# Designing an antibody Fv against a cyanobacterial helix-turn-helix protein

The target, a helix-turn-helix protein from Cyanobacteriota: MGKAGQALKKVLETYEISQNQLAVIMQTARSNVHRWINETRDPTAEAVLEIRDGLERINPNAAKDFIKLYLGDSVEEY

The starting Fv, numbered sequentially along each chain: VH: QVQLKESGPGLVAPSQSLSITCTVSGFSLTRVYVHWVRQPPGKGLEWLGMMNKFDEEQYNSALKSRLSISKDNSKSQVFLKMNSLQTDDTAMYYCASTSPESPYYMAYWGQGTSVTVSS VL: DIVMTQSPSSLAMSVGQKVTMNCKSSQSLLFKQIKKNFLAWYQQKPGQSPKLLIYFASTRESGVPDRFIGSGSGTDFTLTISSVEAEDLADYFCQQALEPLRTFGGGTKVEIK

Predicted starting complex, target first:
């Protein structure tokens, strides 16, 4: 599980968002979301942006937390 | 100014393949989803498929084995191929696009292209 | 696949009358976290391409007259034309967008007496 996959898994648990719900919003296969969370290979950089946008549509705080967990303190949010 | 235009063969013999081109203007193909829908004469709408932003093809379950969707972003074109045509594949074939602001619904439709399958 | 069932299959009304048509889905279309139903209505006038009328069950597309009212939630949805006009002669289709594999209802034909 890569760093983006770990961040996504944590955010889905924290905000009680199912993998299917994220897949619906992103218009992607549920199996694609499952691979991001459970496989060692992280999503591509473009897919990370789509994940952030999908989380934003569900809960803006989930999107913010995803980016913070993925990138840590190296990203100046302000 | 969004426009979609289908271009297809009109008449096709049974057992042959159908190829239809949808030309999209007004948006980059990377910003929208293009769907294919058909309508047999006097009947309802049947969704055929689409390609998503992850290059995943999604198809009508009953037709999946006969369908192929592809695109060329540089030409703003989306392609539908259907194999093994039969007379009940006679229909108006539409392409339809989402908008960048709402990717879930077919906001823009082409005029359609009529395809007749007969001997 | 989510099955979409429309009723009635056809109806005829005089100008000024209220038209009501129904759409049922085999699964809930409600995405609870954003409180949206992934249901659209399309209008297809004779000889024309379909036109998006209503999305998210109740939101009118730009340019759609106020007489078109979408309502319902979960598995049961209604399109109402509050005072039908001659130009509303069309077939009306519901469509779910909850799953990537889209499905349409069978349609309701509205005729004007």
């Amino acid at each position: 599980m890569g760093k983006a996959g770990q961040a996504l898994k944590k955010v889905l648990e924290t905000y009680e968002i199912s993998q299917n719900q994220l897949a619906v919003i992103m218009q992607t296969a549920r199996s694609n979301v499952h691979r991001w969370i459970n496989e060692t290979r992280d999503p591509t950089a473009e897919a990370v942006l789509e994940i952030r946008d999908g989380l934003e549509r569900i809960n803006p705080n989930a999107a913010k937390d995803f980016i913070k967990l993925y990138l840590g303190d190296s990203v100046e949010e302000y | 100014q969004v426009q979609l235009k289908e271009s297809g063969p009109g008449l096709v013999a049974p057992s042959q393949s159908l190829s239809i081109t949808c030309t999209v203007s007004g948006f980059s193909l990377t910003r929208v989803y293009v769907h294919w829908v058909r309508q047999p004469p006097g009947k309802g709408l049947e969704w055929l498929g689409m390609m998503n932003k992850f290059d995943e093809e999604q198809y009508n379950s009953a037709l999946k084995s006969r369908l192929s969707i592809s695109k060329d972003n540089s030409k703003s074109q989306v392609f539908l191929k259907m194999n093994s045509l039969q007379t009940d594949d006679t229909a108006m074939y539409y392409c339809a696009s989402t908008s960048p602001e709402s990717p879930y619904y077919m906001a823009y439709w082409g005029q359609g292209t009529s395809v007749t399958v007969s001997s | 696949d989510i099955v979409m069932t429309q009723s009635p299959s056809s109806l005829a009304m005089s100008v000024g009358q209220k038209v009501t048509m129904n759409c049922k889905s085999s699964q809930s279309l409600l995405f609870k976290q954003i409180k949206k139903n992934f249901l659209a209505w399309y209008q297809q006038k004779p000889g024309q391409s379909p036109k998006l009328l209503i999305y998210f069950a109740s939101t009118r597309e730009s340019g759609v007259p106020d007489r078109f009212i979408g309502s319902g939630s979960g598995t049961d949805f209604t399109l109402t034309i509050s005072s039908v006009e001659a130009e509303d002669l069309a077939d009306y289709f519901c469509q779910q967008a909850l799953e990537p594999l889209r499905t349409f209802g069978g349609g309701t034909k509205v005729e004007i007496k």

Every structure and outcome here came from computation, and none from a binding experiment.

## Around target residues 21 to 27

We began with two light-chain mutations, Phe31→His and Leu98→Tyr. Phe31 had packed against target Gln21 and Ile25, while Leu98 only grazed Val24. Predicted affinity was higher, and this design became the parent, the basis for further mutations. His31 kept that packing and hydrogen-bonded to the Gln21 backbone, and His31, Tyr98 and light-chain Phe38 all now rested on Val24. The helix seemed better covered, though this design alone could not apportion the credit.

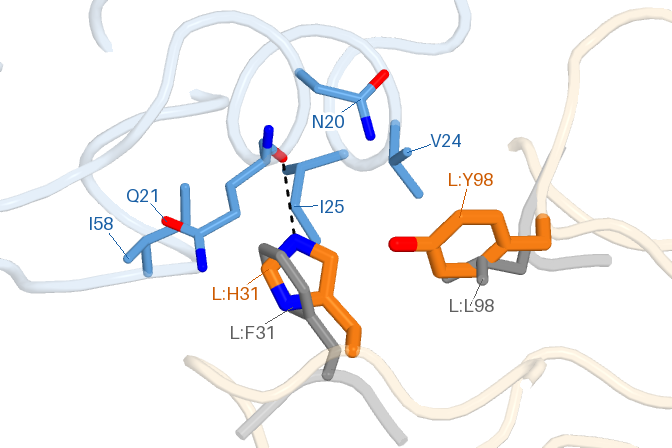
Light-chain Phe31→His and Leu98→Tyr near target Gln21, Val24 and Ile25, with old side chains gray, new ones orange and target residues blue. These views use one predicted model apiece and draw its polar contacts as dashes; a bond that most other predictions lack is treated as absent in the text.

Next came heavy-chain Met50→Arg, at a residue that had brushed target Gln27. This was predicted to be very harmful, and the parent stayed. Arg50 did hydrogen-bond to the Gln27 backbone, but fitting a long, charged group there may have cost more than the bond returned.

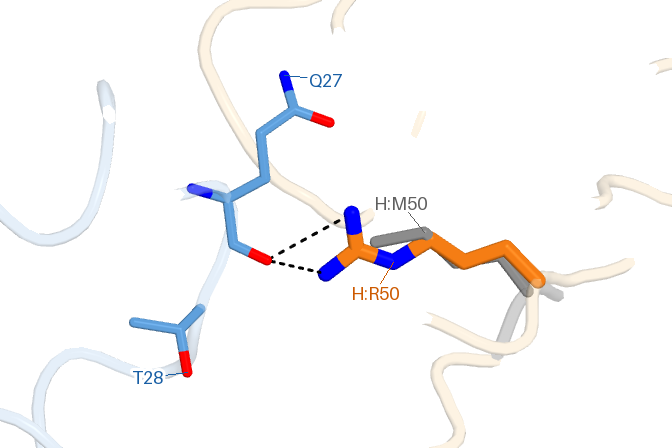
Heavy-chain Met50→Arg beside target Gln27 and Thr28.

Heavy-chain Tyr33→His replaced a ring that packed on target Gln27 and bonded to the Met26 backbone. Predicted affinity was lower, so we kept tyrosine. Histidine scarcely reached either residue, and heavy-chain Phe54 lost touch with target Trp36 and Ala47. The smaller ring probably left the site underfilled.

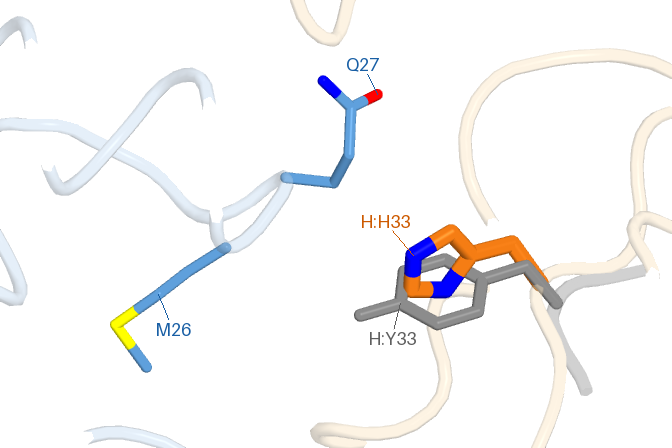
Heavy-chain Tyr33→His with target Met26 and Gln27.

Heavy-chain Ser102→Asn changed a CDR-H3 residue with no lasting target contact. The mutation was computed to be favorable and joined the parent. Asparagine made no steady contact either, so the contacts did not explain the gain.

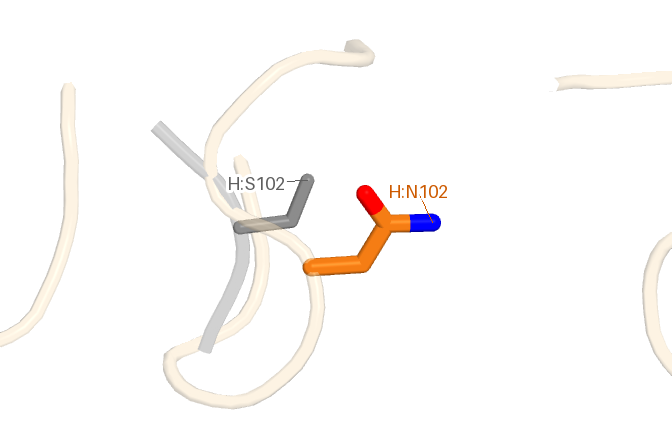
Heavy-chain Ser102→Asn, with no target residue close enough to draw.

## The light-chain loops and their heavy-chain neighbors

The next design paired light-chain His31→Phe with Lys32→Glu. His31 had bonded to the target Gln21 backbone and packed on Gln21, Val24, Ile25 and Ile58; Lys32 had just skimmed Gln21. The pair was predicted to diminish binding greatly and was dropped. Phe31 could not make the hydrogen bond, Glu32 found no steady partner, and light-chain Phe38 left Val24. Either mutation could have been responsible.

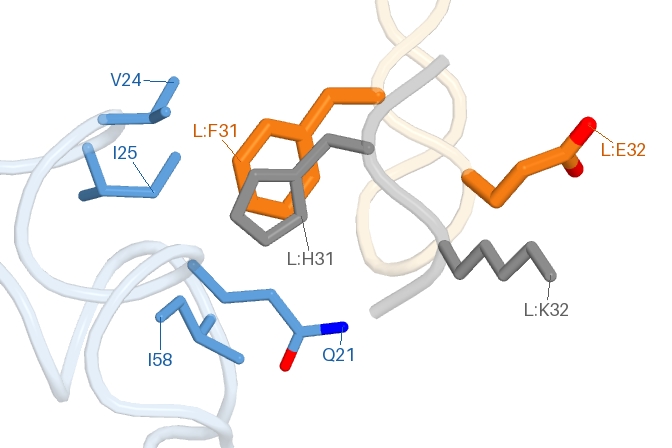
Light-chain His31→Phe and Lys32→Glu near target Gln21, Val24, Ile25 and Ile58.

Light-chain Ile34→Leu reshaped a side chain that lay against target Ile25 and Ile58. It was predicted to be deleterious, and isoleucine remained. Leucine held only Ile25, and the hydrogen bonds around Gln21 were reshuffled. Isoleucine's branching apparently suited the space between those two hydrophobic residues.

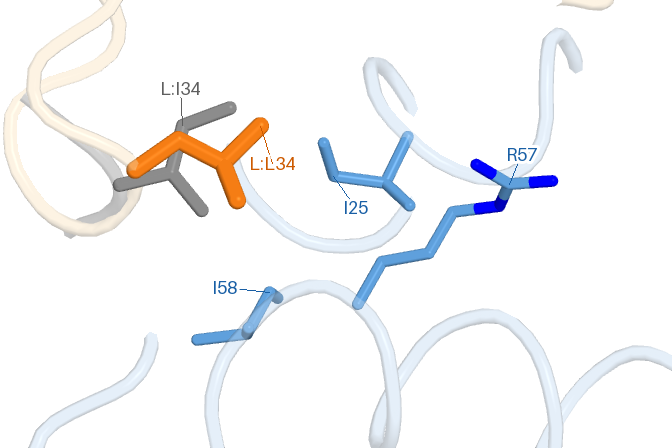
Light-chain Ile34→Leu with target Ile25, Arg57 and Ile58.

With light-chain Tyr98→Asp, we exchanged the ring resting on target Val24 for a short acid. The result was computed to be unfavorable, leaving the parent in place. Aspartate hardly met Val24, and its charge was presumably a poor match for a nonpolar surface.

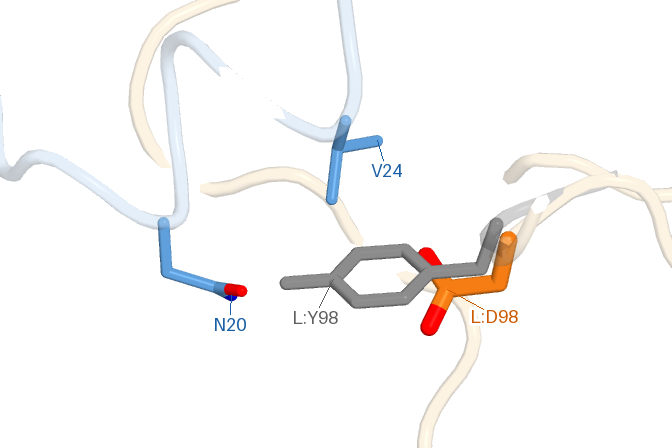
Light-chain Tyr98→Asp near target Asn20 and Val24.

Light-chain Phe38→Ile altered another ring that packed on target Val24. This mutation was predicted to be severely harmful and was not kept. The complex could no longer be modelled with confidence, so there were no reliable contacts to read. Hydrophobicity alone seemed insufficient here.

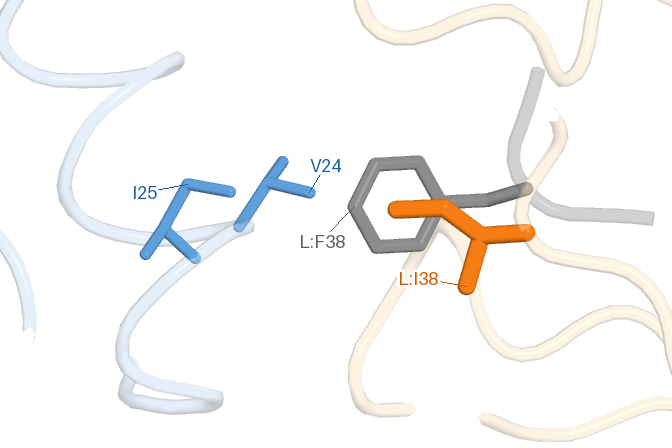
Light-chain Phe38→Ile beside target Val24 and Ile25.

Back on the heavy chain, Tyr33→Lys replaced the ring lying against target Gln27. Predicted affinity fell, and tyrosine again stayed. Lysine only grazed Met26 and Gln27, and the backbone of heavy-chain Pro103 lost its hydrogen bond to Gln27. Like histidine, lysine apparently could not supply tyrosine's broad packing surface.

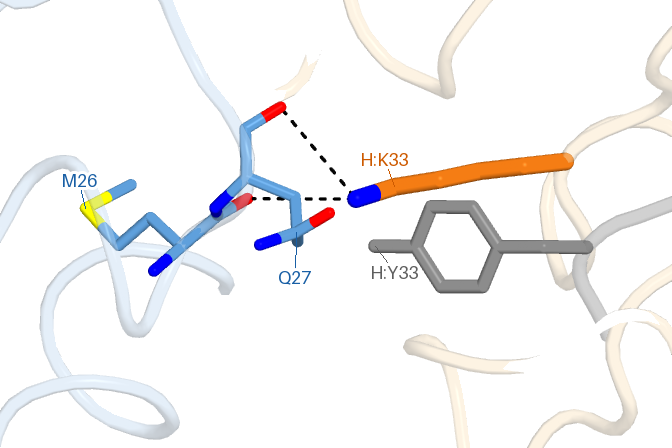
Heavy-chain Tyr33→Lys with target Met26 and Gln27.

We then combined heavy-chain Phe54→Asn with light-chain Phe38→Thr. Phe54 had nestled among target Met26, Thr28, Trp36, Ala47 and Glu50, and Phe38 had covered Val24. The design was computed to be highly unfavorable and was set aside. No trustworthy binding arrangement emerged. Losing both rings probably removed much packing, but since changing Phe38 alone had already been so costly, Phe54's share was unknown.

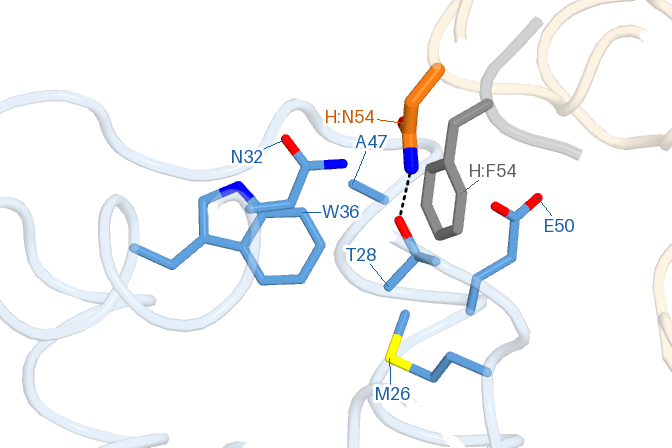
Heavy-chain Phe54→Asn among target Met26, Thr28, Asn32, Trp36, Ala47 and Glu50.

## The rim around target Ile25 and Gln27

Heavy-chain Tyr104→Ile changed a residue that packed on target Ile25 and Gln27 and hydrogen-bonded to the Ile25 backbone. Predicted affinity was much lower, and the parent stood. Isoleucine kept only the Gln27 packing, the Fv shifted on the target, and light-chain His31 lost Gln21. Tyrosine's hold on Ile25 may have helped position both chains.

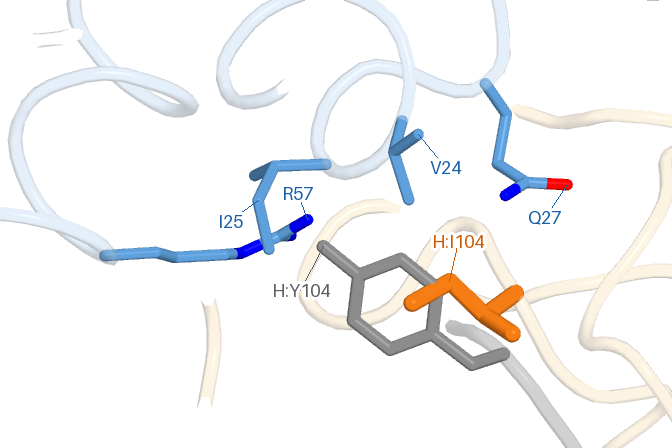
Heavy-chain Tyr104→Ile near target Val24, Ile25, Gln27 and Arg57.

In light-chain Arg102→Gln, the original side chain had hydrogen-bonded to target Gln27. The mutation was predicted to be strongly deleterious, so arginine was retained. Glutamine still bonded to Gln27, but the bond from heavy-chain Pro103 disappeared, while others formed elsewhere. The contacts did not readily explain so large a loss; arginine's reach or charge may have mattered.

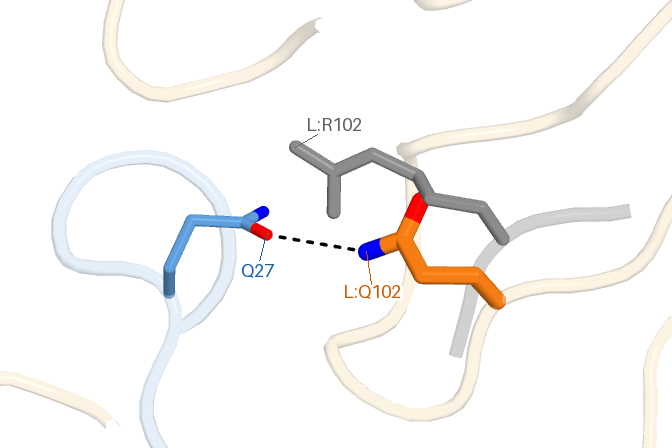
Light-chain Arg102→Gln beside target Gln27.

Heavy-chain Tyr104→Leu revisited the tyrosine that gripped target Ile25 and Gln27. It was predicted to diminish binding sharply and was discarded. Leucine, like isoleucine, packed only on Gln27, and light-chain Ile34 also came off Ile25. Neither aliphatic residue offered the ring and hydroxyl that this site seemed to need.

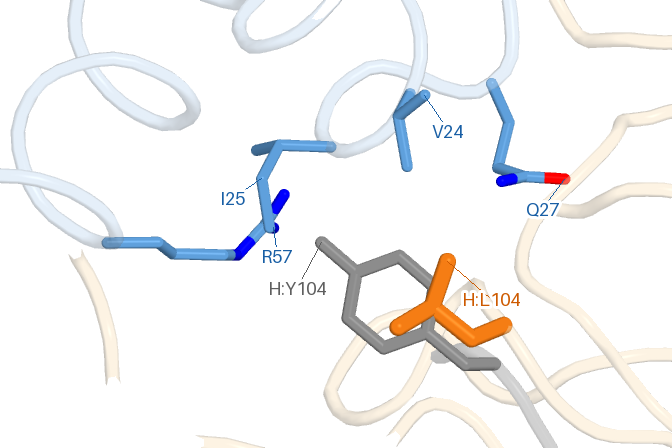
Heavy-chain Tyr104→Leu near target Val24, Ile25, Gln27 and Arg57.

Heavy-chain Asp55→Gly removed a CDR-H2 side chain that had no steady target partner. This was predicted to be neutral, and the parent was unchanged. Glycine had no partner either, suggesting that the acid contributed little.

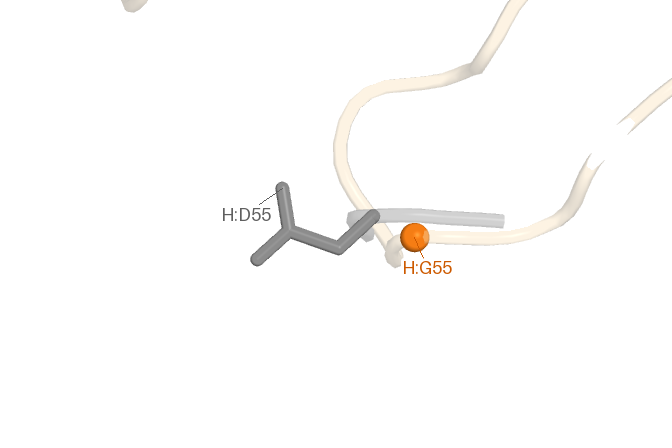
Heavy-chain Asp55→Gly, with no target residue within drawing range.

Light-chain His31→Phe then came on its own, at the residue that bonded to the target Gln21 backbone and packed on Gln21, Val24, Ile25 and Ile58. It was computed to be very unfavorable, and histidine stayed. Phenylalanine preserved that packing but not the bond, and light-chain Gln33 lost contacts with target Glu16 and Gln21. This isolated histidine's value, which probably lay in a ring that could both pack and hydrogen-bond.

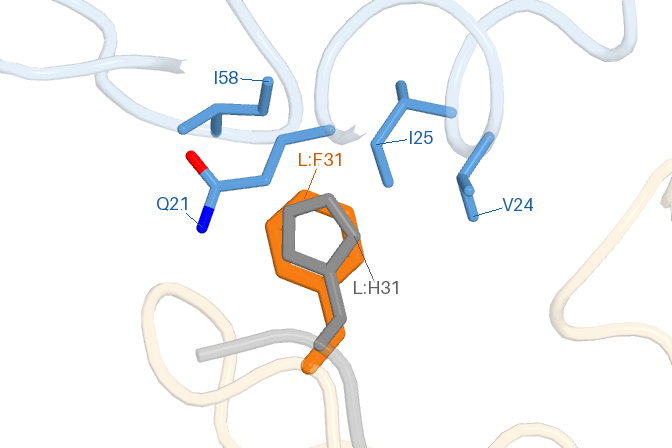
Light-chain His31→Phe with target Gln21, Val24, Ile25 and Ile58.

## The heavy-chain loops near target Thr28 and Arg57

Heavy-chain Gln58→Phe changed a residue that had made no lasting contact with the target. The mutation was predicted to boost binding, and the design became the new parent. Phe58 packed on target Thr28, although heavy-chain Glu56 gave up its hydrogen bond to Asn32. The added packing apparently outweighed that loss.

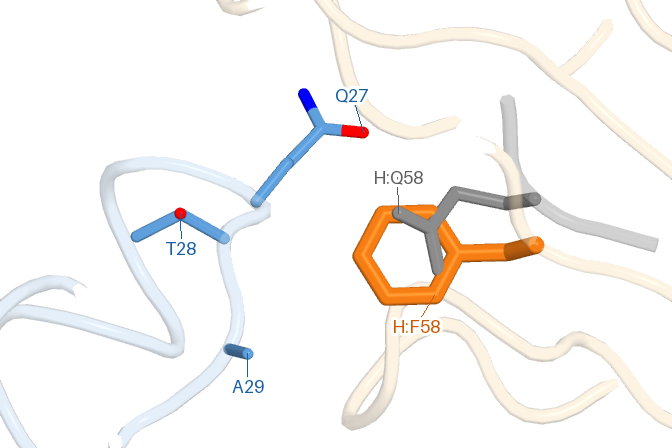
Heavy-chain Gln58→Phe near target Gln27, Thr28 and Ala29.

Heavy-chain Phe58→Arg swapped the ring on target Thr28 for a flexible, charged side chain. Predicted affinity dropped steeply, so we kept phenylalanine. Arginine merely brushed Thr28 and Ala29, and light-chain Pro100 also left Thr28, even as the Glu56 bond to Asn32 returned. Thr28 seemed to favor a nonpolar cover.

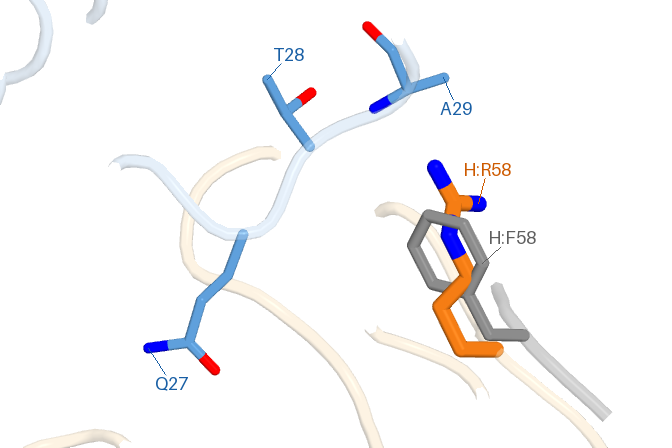
Heavy-chain Phe58→Arg near target Gln27, Thr28 and Ala29.

Heavy-chain Glu101→Gly deleted a side chain in faint contact with target Arg57. It was predicted to be harmless, but brought no gain and was not adopted. Glycine made no steady contact, so the opposite charges had probably never formed an important pair.

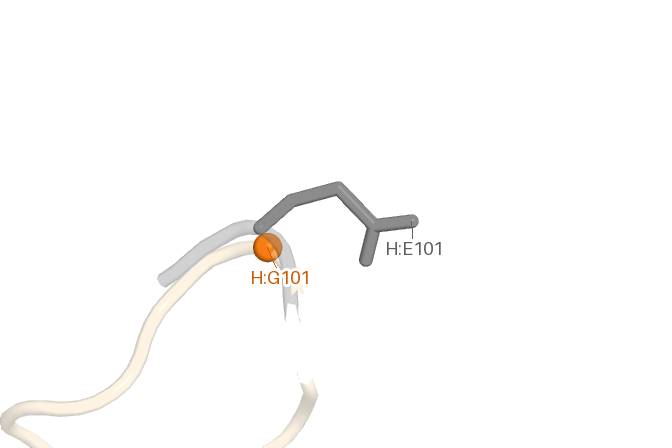
Heavy-chain Glu101→Gly, with no target residue near enough to show.

## The whole interface

The best design carried light-chain Phe31→His and Leu98→Tyr with heavy-chain Ser102→Asn and Gln58→Phe. Its predicted affinity was much higher than at the start, and its interface was modelled with confidence.

Its sequences: VH: QVQLKESGPGLVAPSQSLSITCTVSGFSLTRVYVHWVRQPPGKGLEWLGMMNKFDEEFYNSALKSRLSISKDNSKSQVFLKMNSLQTDDTAMYYCASTSPENPYYMAYWGQGTSVTVSS VL: DIVMTQSPSSLAMSVGQKVTMNCKSSQSLLHKQIKKNFLAWYQQKPGQSPKLLIYFASTRESGVPDRFIGSGSGTDFTLTISSVEAEDLADYFCQQAYEPLRTFGGGTKVEIK

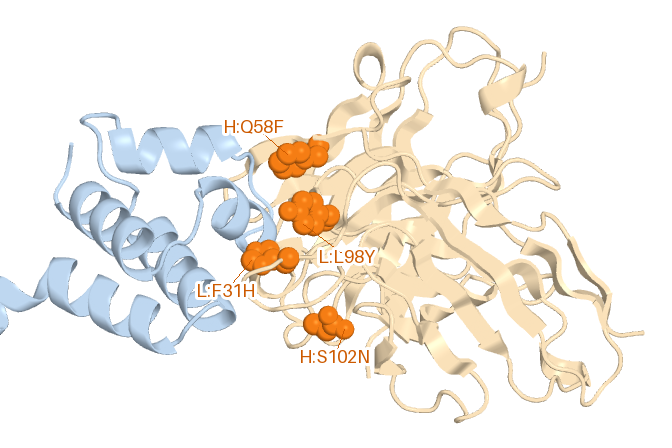
The final complex, with the target pale blue, the Fv pale orange and side chains that differ from the start as orange spheres.

On the target helix bearing Gln21, Val24 and Ile25, the predictions favored rings: light-chain Phe38 and Tyr98 over Val24, and light-chain His31 and heavy-chain Tyr104, which both packed and bonded to the backbone. Light-chain Ile34 suited the gap between target Ile25 and Ile58.

On the adjoining target loop, they favored heavy-chain Tyr33 and light-chain Arg102 at Gln27, and heavy-chain Phe58 over Thr28. Heavy-chain Phe54 packed broadly around target Met26 and Trp36, but was never tested alone. Heavy-chain Asn102 helped for unclear reasons, while heavy-chain positions 55 and 101 tolerated glycine.

The predictions argued against replacing the contacting tyrosines and phenylalanines with smaller or charged residues, against arginine at heavy-chain position 50, and against phenylalanine in place of light-chain His31. They also counseled against judging a mutation by an added polar contact: a salt bridge from heavy-chain Lys53 to target Glu50 appeared in several designs whose predicted affinity fell.